Mutating an antibody Fv against a PIN family toxin

The target is a putative toxin-antitoxin system toxin component of the PIN family: MKVTVDTNFLISATQWDYSVAHKLLKKFILSDAKIFITQDILDETAEVLERDFEYSKNEAKNIIEKILLFAKLIEPKQKVEIIKDDPDDNKVIECAIEPSSHYIVTYDGHLLKLKEYKGIKIMKPEGILRSFSH

The starting Fv, numbered sequentially along each chain, is: VH: QVQLQETGGGLVQPGGSMKISCVTSGFTFSIYYMSWVRQSPGKGLEWVAEIRTKSNGYTTYYAPSVKGRFTVSRDDSQNMVYLQMNNLRAEDTGIYYCAQLQPLLKYFEYWGQGTTVTVSS VL: DIVLTQTPLTLPVSPGQRATISCRASQSLIDDGVNELNWYQQKPGQPPKLLVHAASRLASGVPARFSGSGSGTDFTLTIHPVEPEDFATYYCQQSYDETRTFGGGTKLEIK

Folding the sequences together gives this model.
């Protein structure tokens, strides 16, 4: 399974052990899922960790290095302008297109309204977690 | 290189108090859960206490055998975890390990060499 | 409280043979489809070393002769073939709840 994740997923999964994102990340790792991210997603994650969690720059860097143990960094070649209200959301779609991800896992309302883009399903962490209940 | 080193063990009389410490290096201490696990010849390994991360509210958990007597704490700026042990009993005698708990997969990845606590009259 | 019962307490085995160690939990250890059981090896004078997590996933650097299996309440650690360096005490440990309970241990000995 190939999945693309956004900043909010990474923050929730790494910082809160009670979150659905945390539980889902565990299942991704234990099922050897391919998790894809971009440098822009990592940079935003580091900024949030420093700003909102009061991590030092060195602590945030080390958290990013731990993320890179389970996620693959890609550089998208194509630009997308599907979402006008929040241009940063298009970067998540670009991340998913490049490796042909099966899913985008997000809480973002603009992304979720699309439901699907070019065969890539867009779902909340809860939706994906239920699929492991088969 | 990951290192965990416990200090502060020794001989103490029943009903006494002791504080043991663990200094860590070679990993980002602030993002790992830390536990104390003890070992005695008669009981093997026994989990004692755990302290979680700042983002999880520094929540603590205790084995029933030590709850109310032991307090685990941490100092993320010094990469230190502590165990304050009060009202010590003979059955608290053992080697005390500090161990790094992987917060996602919930296993003990790195362990110290242990410090010995002997509770004897 | 979750109780883990290991059998046997002592397992005599010759190098080259198969060793099978059992761990039984007092309740199911499945949390959201994951078996929250780990296995550790401990040699005298050393701290424990992780062998297996999530019941069946080998830790990094652990030889393929080690394997974990089982689900729910019944778990097994298998060593095949047993090598001279494998004589040690083996512990199961649950992470289903916050208490991280260990089993009583199984000492693998030269027969």

All structures and binding effects here are computer predictions, not measurements.

The first mutant has threonine in place of VH Ser30, glutamate in place of VH Ser55 and lysine in place of VL Arg57. It is predicted to bind much less tightly than the starting design, our reference. Lysine preserves arginine's contacts with target Leu30 and Asp32, while threonine shifts a hydrogen bond from target Glu59 to Asn62. Glutamate gives up serine's hydrogen bonds to target Gln15 and its packing on Phe53, resting on Tyr55 instead. Any of the three could be responsible.

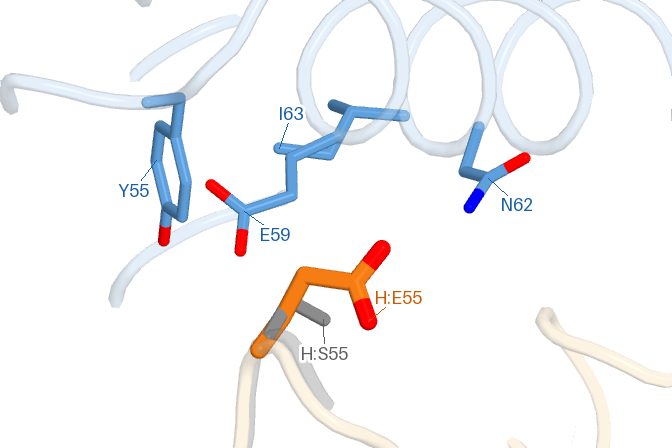
Glutamate (orange) in place of VH Ser55 (gray, old binder overlaid on the new pose), with target Tyr55, Glu59, Asn62 and Ile63 in blue. These views use one predicted model apiece and draw its polar contacts as dashes; the description keeps to bonds found in a majority of the models.

Next come aspartate in place of VH Tyr32, lysine in place of VH Ser55 and glycine in place of VL Arg57. On this prediction, binding would be much weaker. Aspartate trades tyrosine's packing and hydrogen bond on target Lys66 for a salt bridge, and lysine retains some contact with target Gln15. Glycine, lacking a side chain, abandons target Leu30 and Asp32, plausibly a costly loss.

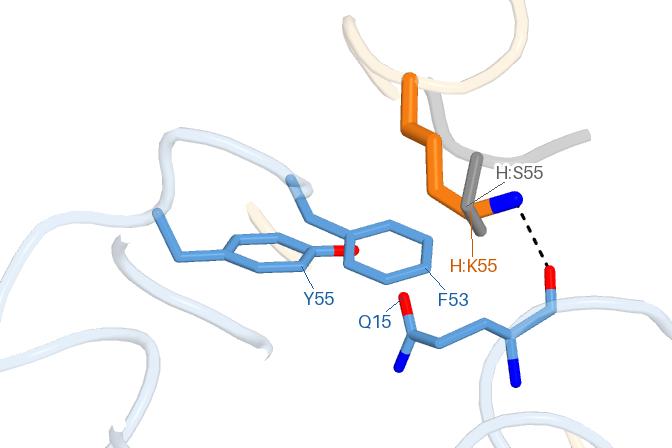
Lysine in place of VH Ser55, with target Gln15, Phe53 and Tyr55.

Carrying arginine in place of VH Tyr33, asparagine in place of VL Asp32 and serine in place of VL Arg57, the binder is expected to bind far worse than the reference. The new arginine pairs with target Asp17, but neutral asparagine loses the salt bridge to target Lys23. Serine only grazes target Leu30 and loses the charge pair with target Asp32.

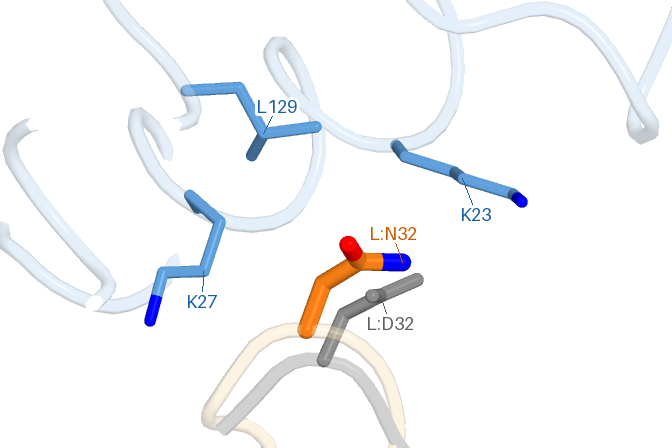
Asparagine in place of VL Asp32, with target Lys23, Lys27 and Leu129.

Swapping in phenylalanine in place of VL Gly33 gives a weaker predicted binder. The ring packs against target Lys27, which glycine hardly reached, and Ser133. Meanwhile VH Asn56 lets go of target Asp17, so the added bulk may shift the pose.

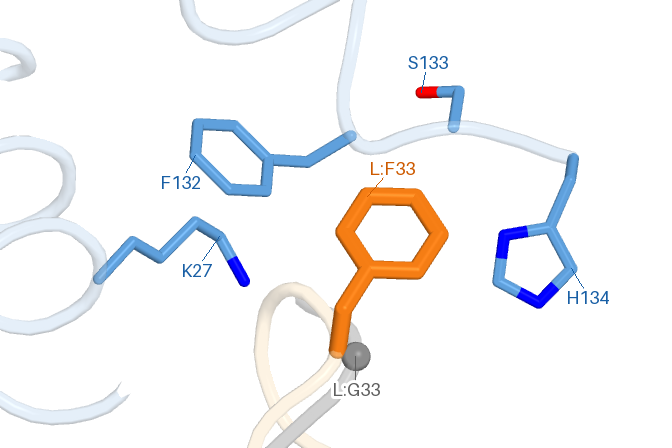
Phenylalanine in place of VL Gly33, with target Lys27, Phe132, Ser133 and His134.

The mutant with isoleucine in place of VH Leu104, leucine in place of VH Lys106 and tyrosine in place of VL Asp32 shows better predicted binding and becomes the reference. In CDR-H3, the old leucine lay against target His22, Leu25 and Lys26. Isoleucine packs on target Thr14, Leu25 and Ile29, and its backbone hydrogen-bonds to His22. Leu106 settles against target Asp17, where lysine made only glancing contacts elsewhere. Tyrosine exchanges the salt bridge to target Lys23 for packing on Lys23 and Leu129. Broader nonpolar contact may explain the shared gain.

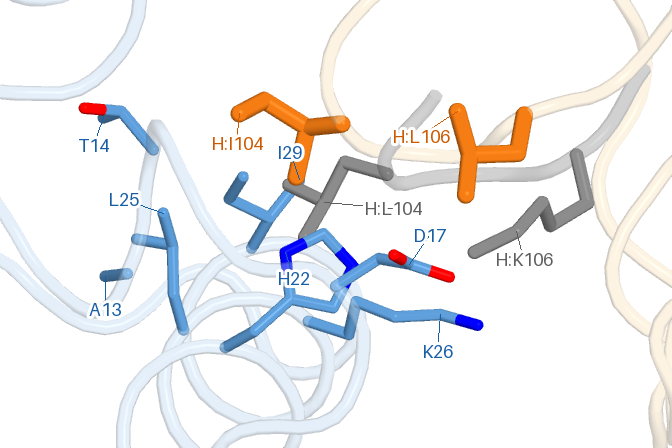
Isoleucine in place of VH Leu104 and leucine in place of VH Lys106, with target Thr14, Asp17, His22, Leu25 and Ile29.

With leucine in place of VH Ile104, phenylalanine in place of VH Leu106 and valine in place of VL Tyr32, the binder is predicted to be far weaker than the reference. All three still pack on the target, but position 104 loses target Thr14 and the backbone bond to His22, which the phenylalanine now touches. Shape seems to matter as well as hydrophobicity.

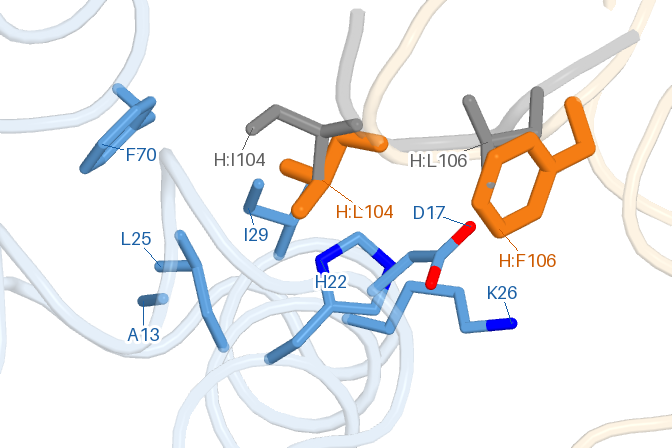
Leucine in place of VH Ile104 and phenylalanine in place of VH Leu106, with target Asp17, His22, Leu25, Lys26 and Ile29.

Threonine in place of VH Ser55, proline in place of VL Tyr32 and arginine in place of VL Gly33 leave the binder holding the target less tightly in the model. Threonine keeps serine's side-chain hydrogen bonds but loses backbone bonds to target Trp16 and Tyr55. Proline packs where tyrosine did. Arginine adds hydrogen bonds to the backbone of target Arg130 and Phe132, yet the combination loses overall.

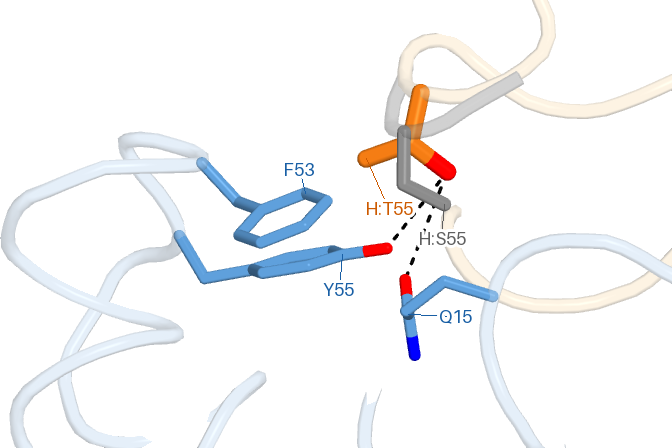
Threonine in place of VH Ser55, with target Gln15, Phe53 and Tyr55.

On this prediction, arginine in place of VH Lys54 would make binding about the same, so the reference stays. Both positive side chains lie against target Tyr55. A salt bridge to target Glu59 replaces a hydrogen bond to the Glu54 backbone, apparently an even trade.

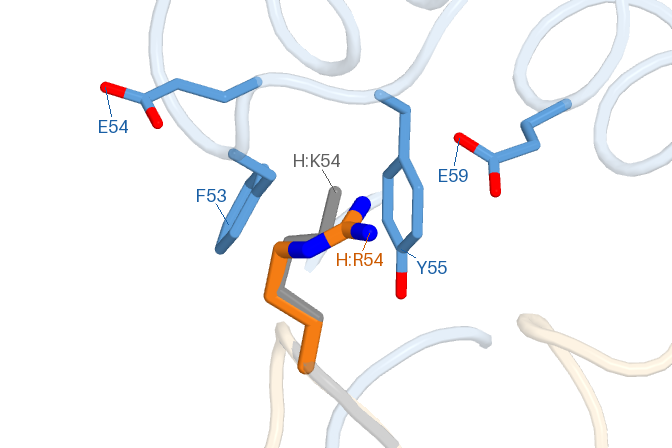
Arginine in place of VH Lys54, with target Phe53, Glu54, Tyr55 and Glu59.

Carrying leucine in place of VH Thr53, the binder is expected to bind worse than the reference. Either residue only brushes target Tyr55. However, neighbouring VH Lys54 loses its hold on target Glu54 and Tyr55, and VH Ser55 stops packing on target Gln15. Threonine may therefore help position CDR-H2.

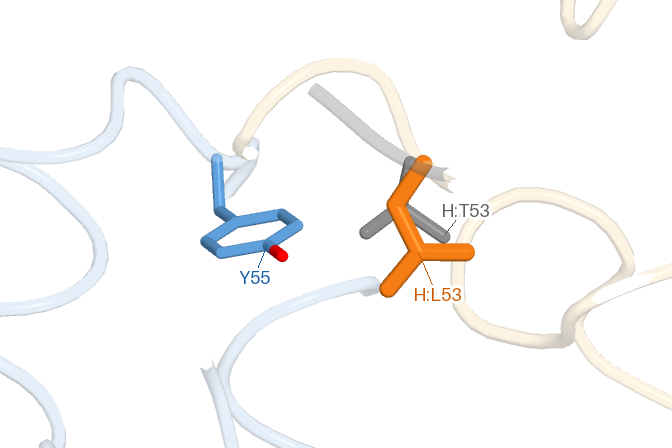
Leucine in place of VH Thr53, with target Tyr55.

Swapping in arginine in place of VH Lys54, glutamate in place of VH Gln102 and aspartate in place of VL Ile30 gives a stronger predicted binder, which becomes the reference. Arginine again pairs with target Glu59, but it made little difference alone. Positions 102 and 30 have no lasting target contact before or after, so contacts do not explain the gain. Added negative charge may suit the target's lysine-rich helix.

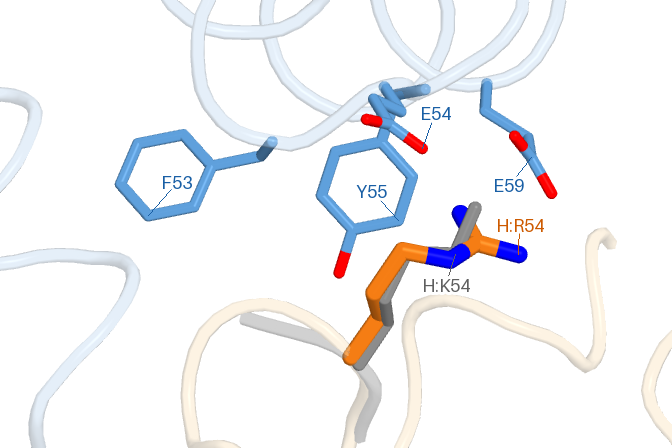
Arginine in place of VH Lys54, with target Phe53, Glu54, Tyr55 and Glu59.

The mutant with phenylalanine in place of VH Leu105 shows better predicted binding and is carried forward as the reference. The ring keeps leucine's packing on target Lys26 and Leu30 and adds Ile29, while VH Ile104 moves from target Thr14 and Leu25 to Phe70. A larger hydrophobic side chain seems to cover this helical patch better.

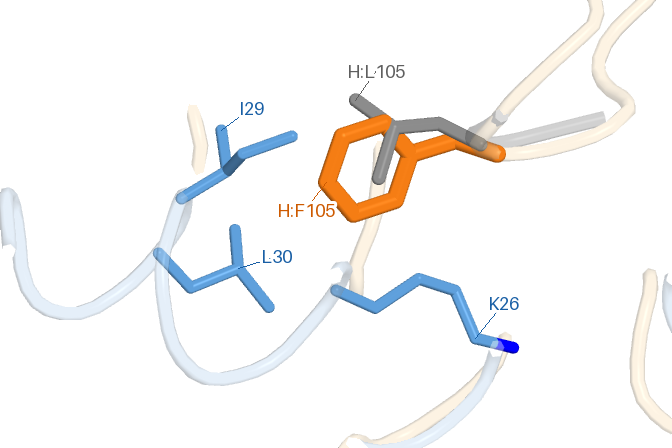
Phenylalanine in place of VH Leu105, with target Lys26, Ile29 and Leu30.

With arginine in place of VH Ser30, lysine in place of VH Tyr32 and asparagine in place of VL Gly33, the binder is predicted to be weaker than the reference. Arginine turns a hydrogen bond with target Glu59 into a salt bridge, and asparagine merely skims the target's C-terminus. Lysine puts positive charge beside target Lys66, where tyrosine packed and hydrogen-bonded, so repulsion is a likely contributor.

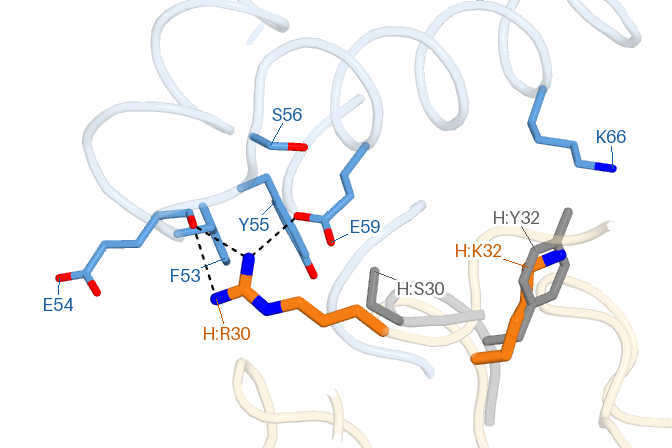
Arginine in place of VH Ser30 and lysine in place of VH Tyr32, with target Glu54, Glu59 and Lys66.

Histidine in place of VH Arg52 leaves the binder holding the target about as tightly in the model, and is not kept. The shorter side chain hardly reaches target Asp17, so arginine's salt bridge there seems to contribute little.

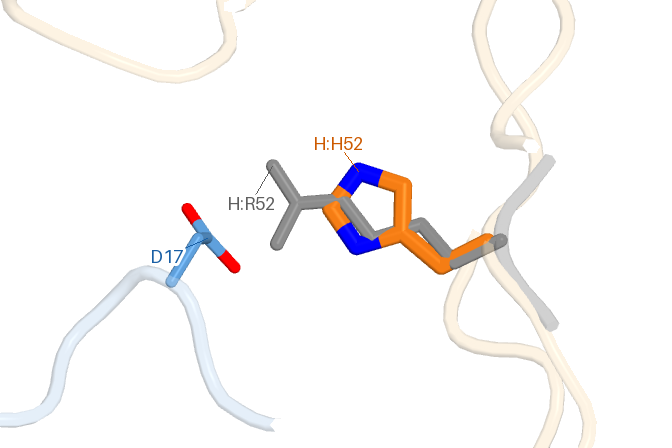
Histidine in place of VH Arg52, with target Asp17.

On this prediction, phenylalanine in place of VH Ser55 would make binding about the same, and serine stays. Hydrogen bonds to target Gln15, Trp16 and Tyr55 vanish, while the ring packs on Gln15, Trp16 and Phe53. Packing can apparently substitute for polar bonds among these aromatic residues.

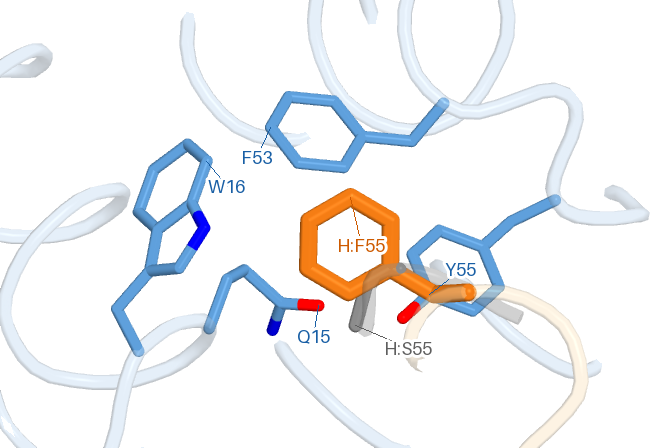
Phenylalanine in place of VH Ser55, with target Gln15, Trp16, Phe53 and Tyr55.

Carrying tyrosine in place of VH Arg54, the binder is expected to bind much like the reference, which stands. Arginine here bonds to the target Glu54 backbone and lies on Tyr55, whereas tyrosine simply packs on Glu54. Positive charge appears optional.

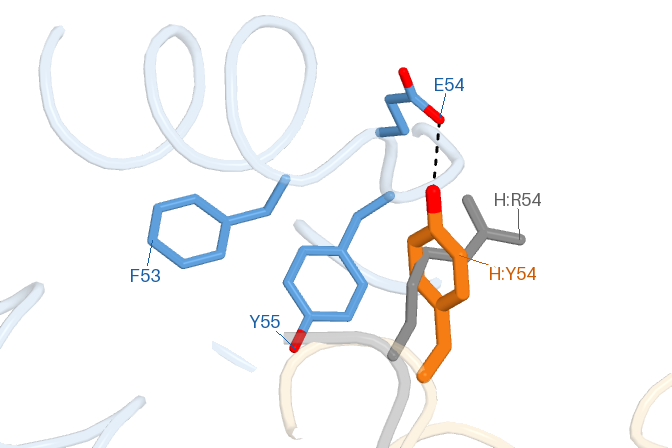
Tyrosine in place of VH Arg54, with target Phe53, Glu54 and Tyr55.

The best design is predicted to bind far better than the start. It carries VH Arg54, Glu102, Ile104, Phe105 and Leu106, and VL Asp30 and Tyr32: VH: QVQLQETGGGLVQPGGSMKISCVTSGFTFSIYYMSWVRQSPGKGLEWVAEIRTRSNGYTTYYAPSVKGRFTVSRDDSQNMVYLQMNNLRAEDTGIYYCAQLEPIFLYFEYWGQGTTVTVSS VL: DIVLTQTPLTLPVSPGQRATISCRASQSLDDYGVNELNWYQQKPGQPPKLLVHAASRLASGVPARFSGSGSGTDFTLTIHPVEPEDFATYYCQQSYDETRTFGGGTKLEIK

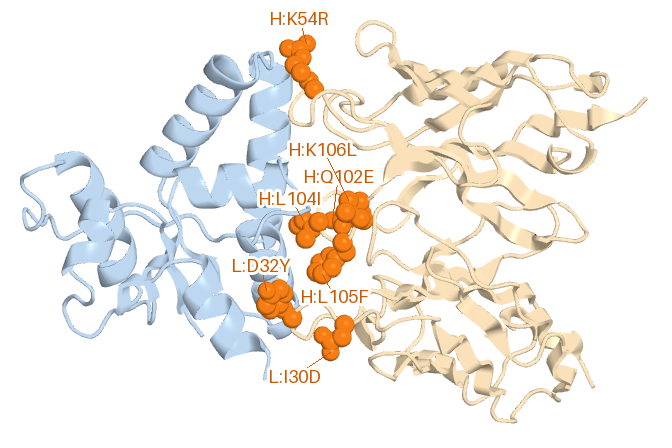
The final complex, with the target pale blue, the binder pale orange and the mutated side chains as orange spheres.

The predictions favor a hydrophobic CDR-H3: isoleucine at VH 104 against target Ile29 and Phe70, phenylalanine at VH 105 over target Lys26, Ile29 and Leu30, and leucine at VH 106. Of these, only phenylalanine's benefit is isolated. Around them, the favored design has VL Tyr32 on target Lys23 and Leu129, VL Asp31 and Glu36 paired with target Lys23 and Lys26, and acids at VH 102 and VL 30. It retains VH Tyr32 on target Lys66, VH Tyr33 on target Asp17 and VL Arg57 on target Leu30 and Asp32. Every mutant replacing one of these three fares worse, though always with other mutations present.

VH 52, 54 and 55 each tolerate a quite different side chain. The predictions argue against leucine at VH 53, bulk at VL 33 and, less directly, positive charge beside target Lys66.